# Fitting a nanobody to the helices of ParE

The site on the plasmid stabilization protein ParE from Flavobacteriaceae posed a problem of mixed chemistry. Its largely helical surface set aromatic and aliphatic side chains beside an asparagine, an aspartate and several lysines. A binder had to cover the greasy parts without stranding polar groups away from water.

Target sequence: MEEVIWTEIAVNDIKIIWQFYAEKDLVVANKIVDKIYLTGKNIKYPQQYQIDETLGLPFRRMIVMHFKLIYIEFENKILITNVFDTRQDPSKLKL

Starting nanobody, a VHH of 113 residues: DVQLVESGGGLVQPGGSLRLSCAASESSNTDGSIAWYRQGPGEQRELVAVIGALGIQNYADSVKGRFTISRDNAKNMVYLLMSNLRPEDTAVYYCNRNLEPPWGQGTQVTVSS

This is the structural model for those sequences.
Amino acid sequence: MEEVIWTEIAVNDIKIIWQFYAEKDLVVANKIVDKIYLTGKNIKYPQQYQIDETLGLPFRRMIVMHFKLIYIEFENKILITNVFDTRQDPSKLKL
Amino acid sequence: DVQLVESGGGLVQPGGSLRLSCAASESSNTDGSIAWYRQGPGEQRELVAVIGALGIQNYADSVKGRFTISRDNAKNMVYLLMSNLRPEDTAVYYCNRNLEPPWGQGTQVTVSS
């Protein structure tokens, strides 16, 4: 398995997601973040998931719950660059 | 399927300090959210503190400023440093993943003059 690295942007995205749900229910917030984290950590192969339709190459995406994880492969590592809500406007995605 | 084992409890005077330890048998068990909970006599189990993935931390209002949760990934340990302890902090303390069974045996903290 290749090493999975979470960029500063992706970490901030996760913190924002956590804070949104934690305001209502800390247990739910923890479960959501844990699921996102474990799913991203368990990417086994760089080409395991499809190219993101909006961002195109080299960005790939996977869906966890209603969130999209965006990643790239770089020097035999998997860099998770963003996590965003699939129910929001994709043009607001920051790289 | 991975066991979390609590330790470090004891009898302490009001205003005292204790550090609780949460040991996991494998490093993957401390990668996500680990929380400390407590249950007093005849009370419901309540969340005390959370240390989550990627540096997330949260505290119950009743312990904020007095308790500190931390993680040592090299030792596969999560800690709860409890300071300025009060009689109402008396409880069995558990570390767990998000309130789901199985619960460990817990570690008793008794704050009494």
């Amino acid at each position: 398995m290749e090493e999975v690295i979470w960029t500063e942007i992706a970490v901030n995205d996760i913190k924002i997601i956590w804070q949104f749900y934690a305001e209502k229910d800390l247990v739910v917030a923890n479960k959501i973040v844990d699921k996102i984290y474990l799913t991203g950590k368990n990417i086994k192969y760089p080409q395991q998931y499809q190219i993101d339709e909006t961002l195109g190459l080299p960005f790939r995406r996977m869906i966890v719950m209603h969130f999209k994880l965006i990643y790239i492969e770089f020097e035999n590592k998997i860099l998770i660059t963003n996590v965003f809500d699939t129910r929001q406007d994709p043009s607001k995605l920051k790289l | 399927d991975v066991q979390l084992v609590e330790s470090g409890g004891g009898l302490v005077q009001p205003g005292g300090s204790l550090r609780l330890s949460c040991a996991a048998s494998e490093s993957s068990n401390t990668d996500g959210s680990i929380a400390w909970y407590r249950q007093g006599p005849g009370e419901q189990r309540e969340l005390v503190a959370v240390i989550g993935a990627l540096g997330i931390q949260n505290y119950a209002d009743s312990v904020k400023g007095r308790f500190t949760i931390s993680r040592d990934n090299a030792k596969n340990m999560v800690y709860l440093l409890m300071s300025n302890l009060r009689p109402e902090d008396t409880a069995v303390y558990y570390c767990n993943r998000n309130l789901e069974p199985p619960w460990g045996q817990g570690t008793q903290v008794t704050v009494s003059s």

Residues are numbered sequentially along each chain, not by an antibody scheme. All structures and effects here came from a prediction model, and real binding may differ.

At the start, the binder's CDR2 supplied most of the nonpolar contact: A53 lay against target Y37, L54 against W6, V11, I14 and Y37, I56 against W18 and V33, and N58 against W18 and L26. In CDR1, S33 hydrogen-bonded to target D34, and D31 formed a salt bridge with target K41. Binder L47, L99 and E100 met target L26, V27 and K31, respectively. Each replacement below was made in the binder, on the best design so far.

## S33P + I56L + N98Y

The predicted outcome of S33P + I56L + N98Y was a loss of binding. The model could not place this mutant reliably. Proline lacked both the hydroxyl and the backbone NH of S33, which may have undone the bonding to target D34. But the isoleucine against target W18 and the CDR3 asparagine grazing K31 and D34 had changed too, so no single replacement could be blamed.

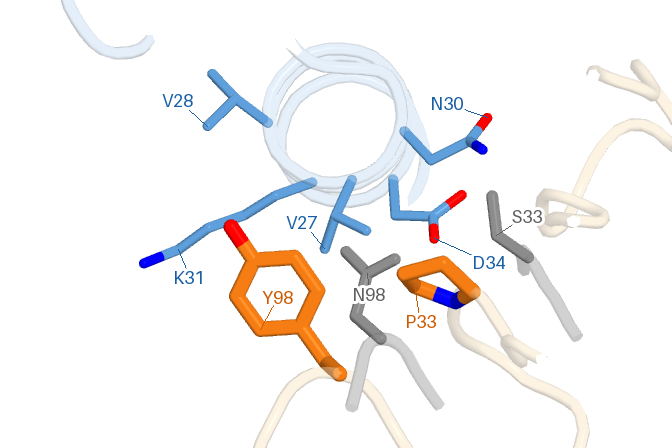
N98Y and S33P are shown with target V27, V28, N30, K31 and D34, with old side chains in gray, new ones in orange and target residues in blue. These views use one predicted model apiece and draw its polar contacts as dashes; only those that persist from model to model count as bonds in the text.

## D31K

D31K was computed to destabilize binding. The aspartate had paired with target K41, and the mutant had no dependable pose. Putting one lysine opposite another probably turned attraction into repulsion.

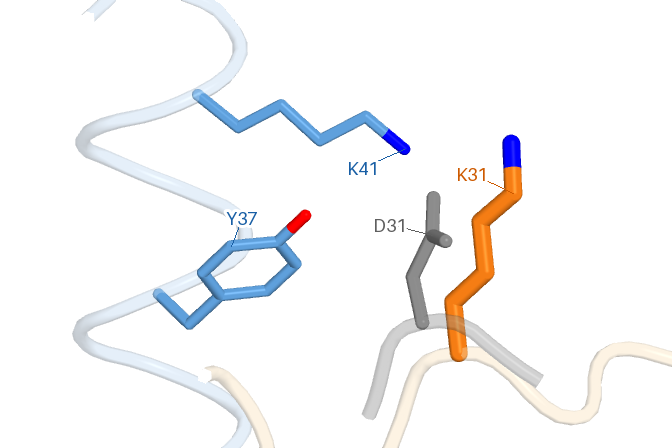
D31K is shown with target Y37 and K41.

## I56F

Predicted affinity after I56F was about unchanged. The ring kept target W18 and reached I14 and K15, but gave up V33, while binder L54 lost W6 and V11. Gains and losses seemed to cancel, and the starting design stayed in place.

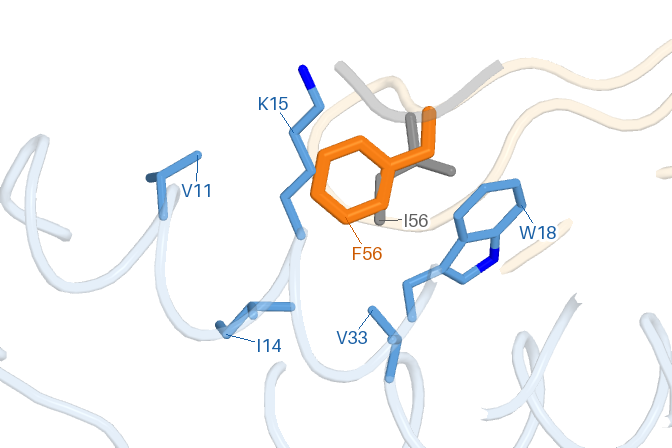
I56F is shown with target V11, I14, K15, W18 and V33.

## L54F

For L54F, the model put binding sharply up. Phenylalanine retained all of the leucine's partners, target W6, V11, I14 and Y37, and added V33. A broader, flat hydrocarbon probably filled this nonpolar patch more completely without bringing a polar group into it. This mutant became the best design so far.

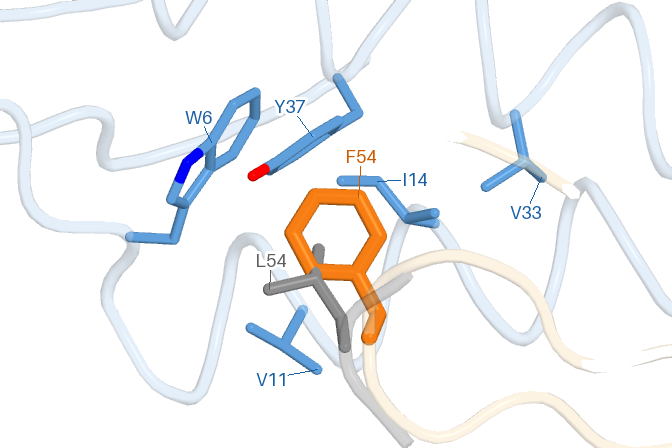
L54F is shown with target W6, V11, I14, V33 and Y37.

## D31K alongside F54

With F54 in place, the predicted outlook for D31K was strongly negative. The salt bridge to target K41 again gave way to an uncertain pose. Better packing in CDR2 apparently could not offset like charges facing each other.

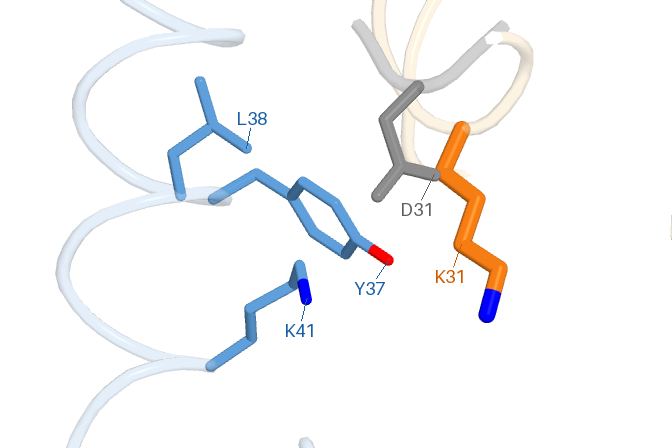
D31K is shown with target Y37, L38 and K41.

## S33R

S33R behaved in the model as a severely compromised binder. Serine had bonded to target D34 through both backbone and side chain, whereas the arginine mutant found no convincing placement. Arginine can pair well with aspartate, but it was probably too long for such a close approach.

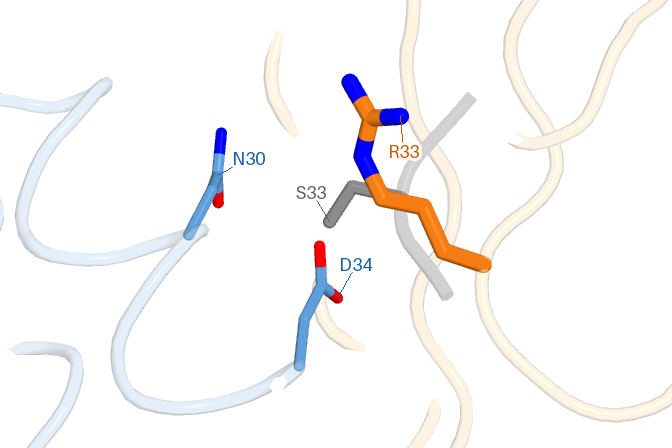
S33R is shown with target N30 and D34.

## D31E + I56T + N58Y

The effect of D31E + I56T + N58Y on predicted engagement was a loss. E31 preserved the salt bridge to target K41 and added contact with Y37. Y58 rested on target L26, which the asparagine had by then only brushed, while T56 held W18 but lost V33. A smaller, more polar residue at 56 was a plausible cost, though the three changes were not separated.

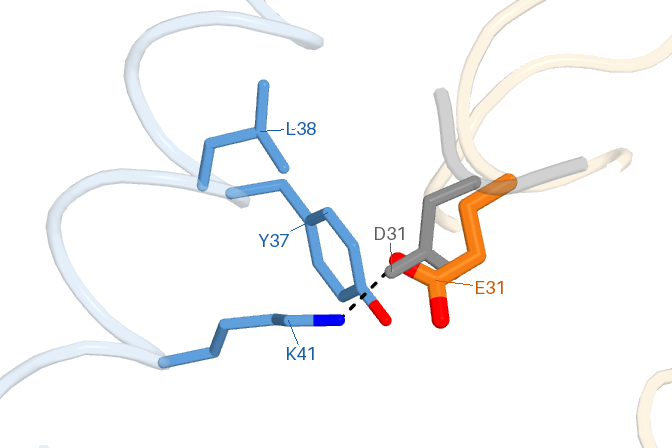
D31E is shown with target Y37, L38 and K41.

## N58K

N58K was predicted to stabilize binding. Where asparagine had only skimmed target W18 and L26, lysine packed against both. No salt bridge appeared, so the benefit probably came from its methylene chain, which could cover nonpolar surface while leaving the charge in water. K58 was carried forward with F54.

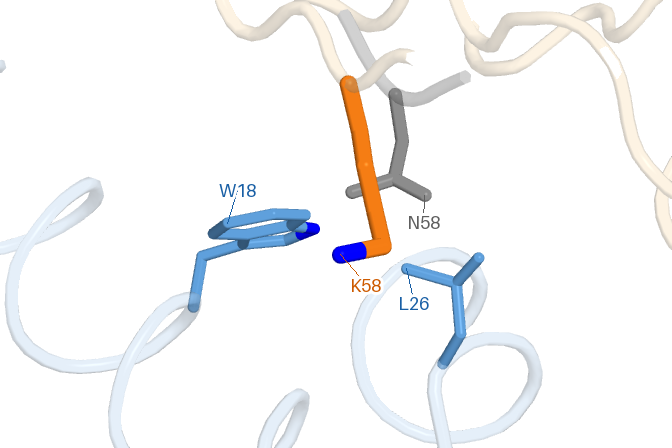
N58K is shown with target W18 and L26.

## S33D

Computed affinity after S33D came out much lower. Serine had touched target N30 and hydrogen-bonded to D34, and the mutant could not be placed with confidence. A carboxylate could not donate a hydrogen bond as the hydroxyl could, and would probably have repelled D34. Both charges had now fared badly here, suggesting a need for something small and neutral.

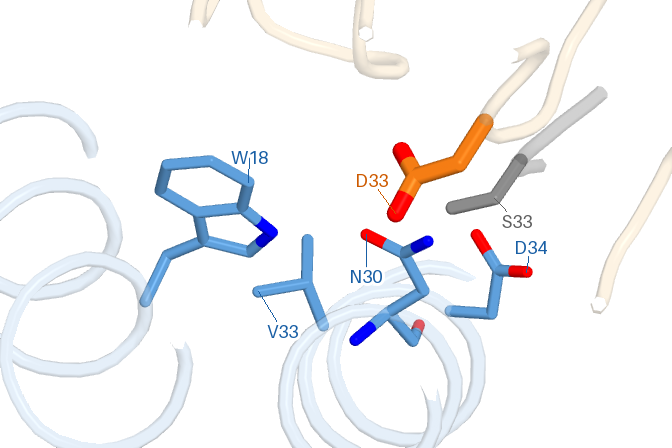
S33D is shown with target W18, N30, V33 and D34.

## A53L

The prediction for A53L was that binding went down. Leucine, like alanine, met only target Y37. Elsewhere, binder L47 and V50 gained contact with target L26, while D31 lost its packing on Y37. In this setting the extra bulk seemed to shift the interface without finding a new partner of its own.

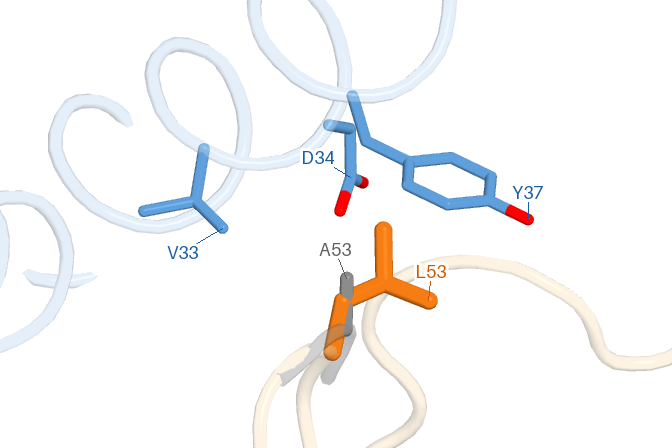
A53L is shown with target V33, D34 and Y37.

## D31N + I56R + K58Q

The computed outlook for D31N + I56R + K58Q was very poor. No trustworthy pose emerged. The replacements removed the charge opposite target K41, put a charge where isoleucine had covered W18 and V33, and shortened the chain lying on W18 and L26. Any of these could have contributed.

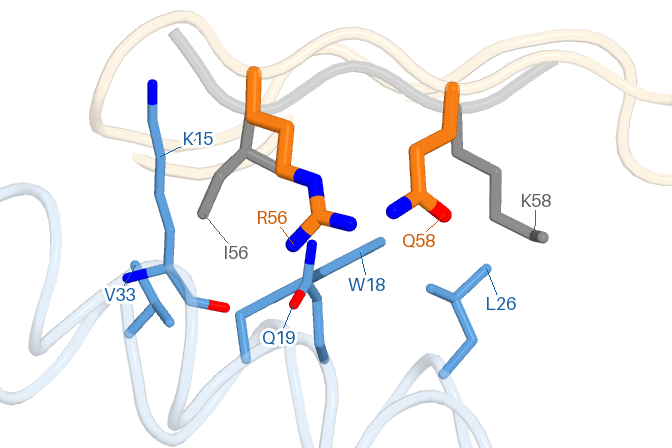
I56R and K58Q, laid onto the earlier design's pose, are shown with target K15, W18, Q19, L26 and V33.

## D31Y + F54Y + I56L

D31Y + F54Y + I56L was modelled as a much weaker binder. Its placement was also unresolved. Y31 could not form the salt bridge to target K41, Y54 brought a hydroxyl to the greasy patch around W6 and I14, and L56 changed the branching beside W18 and V33. Their separate costs remained unknown.

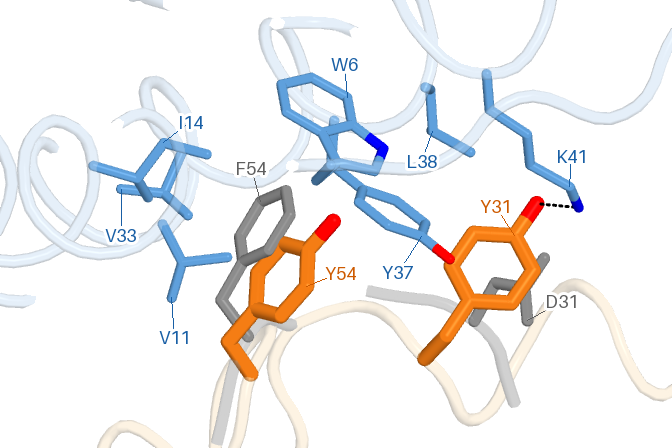
F54Y and D31Y are shown with target W6, V11, I14, V33, Y37, L38 and K41.

## F54W

F54W brought a large loss in predicted engagement. Yet tryptophan kept target W6, V11, I14, V33 and Y37, and a backbone hydrogen bond to K15 appeared. The contacts did not explain the result. The indole may have been too large, or its NH poorly accommodated.

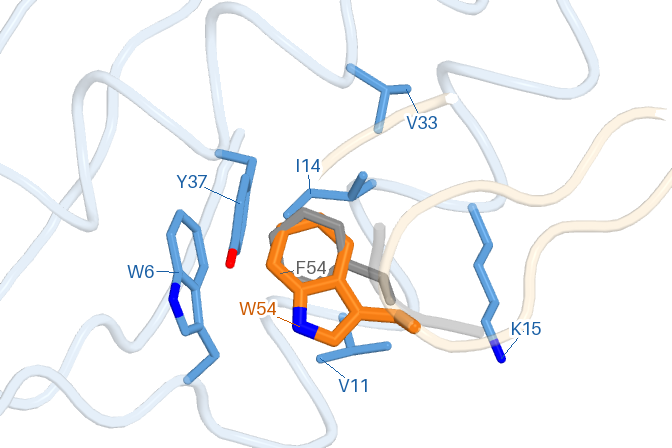
F54W is shown with target W6, V11, I14, K15, V33 and Y37.

## S33G + F54W + N98S

S33G + F54W + N98S was computed to be strongly destabilizing for binding. The model settled on no reliable pose. Tryptophan had already been costly alone; here the hydroxyl facing target D34 was also gone, and the asparagine now resting on V27 and K31 was shortened. Neither additional replacement rescued it.

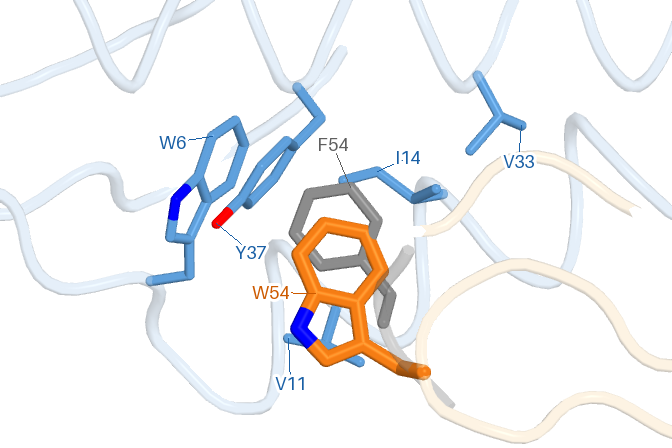
F54W is shown with target W6, V11, I14, V33 and Y37.

## S33F + V50Y + I56V

Expected affinity after S33F + V50Y + I56V was far lower. Again there was no credible placement. Rings replaced the serine bonded to target D34 and the valine just reaching L26 and N30, while the residue against W18 and V33 shrank. Crowding near N30 and D34 would fit the other results at binder position 33, but was not isolated.

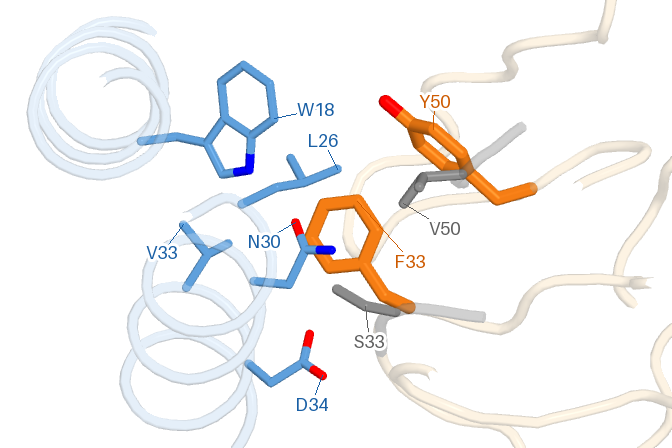
S33F and V50Y are shown with target W18, L26, N30, V33 and D34.

## G52N + A53L + I56F

For G52N + A53L + I56F, predicted binding was up. Glycine had made no steady contact, whereas N52 hydrogen-bonded to target N30 and packed against N30 and V33. L53 now reached D34 and L38 as well as Y37, with a backbone hydrogen bond to D34. F56 left V33 and spread across V11, I14, K15 and W18, while binder F54 exchanged V11 for I36. Binder D31 lost both Y37 and its salt bridge to K41, so that ion pair was evidently dispensable in this arrangement.

On earlier backgrounds, A53L alone had been unfavorable and I56F neutral. The loop may have reseated as a unit, with N52 taking up V33 as F56 moved off it, but G52N was never tried alone and could not be given the credit. All three replacements were kept.

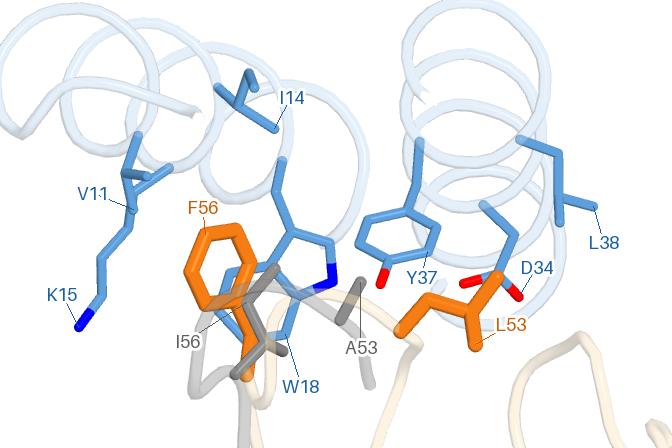
I56F and A53L are shown with target V11, I14, K15, W18, D34, Y37 and L38.

## N98H

The modelled outlook for N98H was neutral. Asparagine had packed against target K31, while histidine only brushed V27. That CDR3 contact seemed to carry little weight, and N98 was retained.

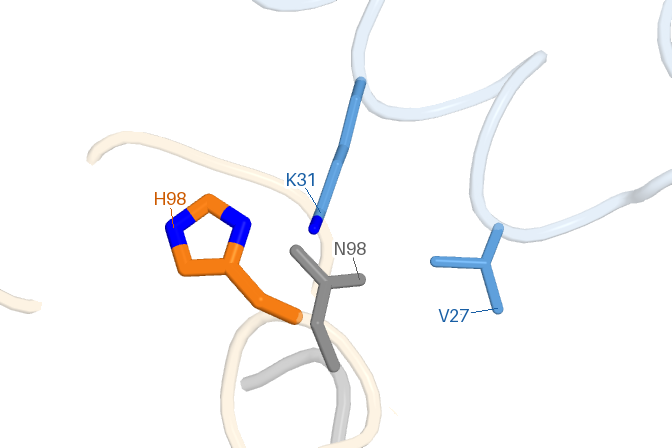
N98H is shown with target V27 and K31.

## N29V

N29V behaved as an improved binder in the prediction. Neither side chain at this CDR1 position made steady contact with the target, although binder N98 gained contact with target V27. An indirect effect on loop shape was possible, but the contacts left the cause open. The replacement was kept.

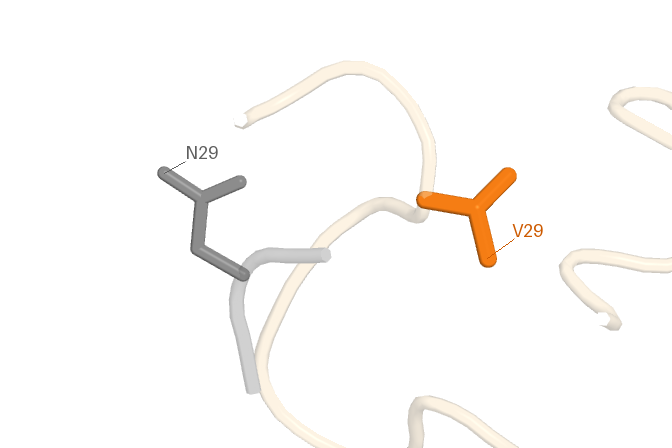
N29V is shown with the old binder laid onto the new pose and no target residue near enough to be drawn.

## What the predictions favored on ParE

The best design overall carried N29V + G52N + A53L + L54F + I56F + N58K. It had a confidently modelled interface and was predicted to bind far better than the start.

Final sequence: DVQLVESGGGLVQPGGSLRLSCAASESSVTDGSIAWYRQGPGEQRELVAVINLFGFQKYADSVKGRFTISRDNAKNMVYLLMSNLRPEDTAVYYCNRNLEPPWGQGTQVTVSS

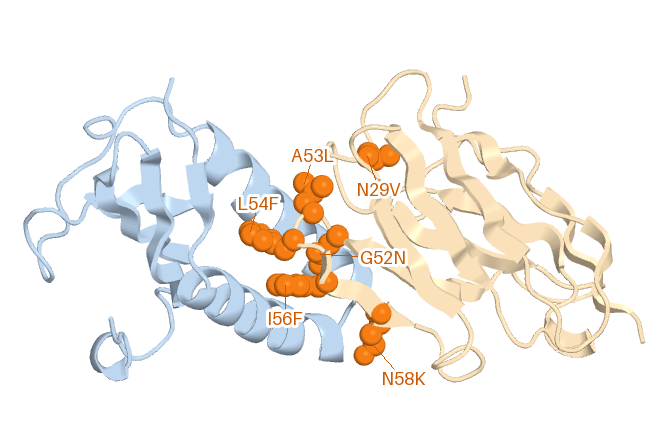
The whole final complex is shown with the target in pale blue, the binder in pale orange and side chains differing from the start as orange spheres.

The predictions favored a largely hydrophobic CDR2 beside a few short, neutral hydrogen-bonding groups. Phenylalanine at binder position 54 gave the largest single gain and ended against target W6, I14, V33, I36 and Y37. F56 covered V11, I14, K15 and W18, and L53 covered D34, Y37 and L38, but these two were favored only as a set with N52, whose amide bonded to target N30.

Binder position 33 was best left as serine, hydrogen-bonded to target D34. Position 58 suited the long chain of lysine, which finished on target L26 alongside binder V50. N98 met target V27 and K31 but tolerated histidine, and valine at 29 helped without steady contact of its own.

The model disfavored tryptophan at binder position 54, charge at 33, and lysine at 31 while that position faced target K41. Every mutant with a polar or charged residue at 56 also fared worse, though always alongside other replacements. Added bulk was favored only where it appeared to fit the neighboring residues as well as the target.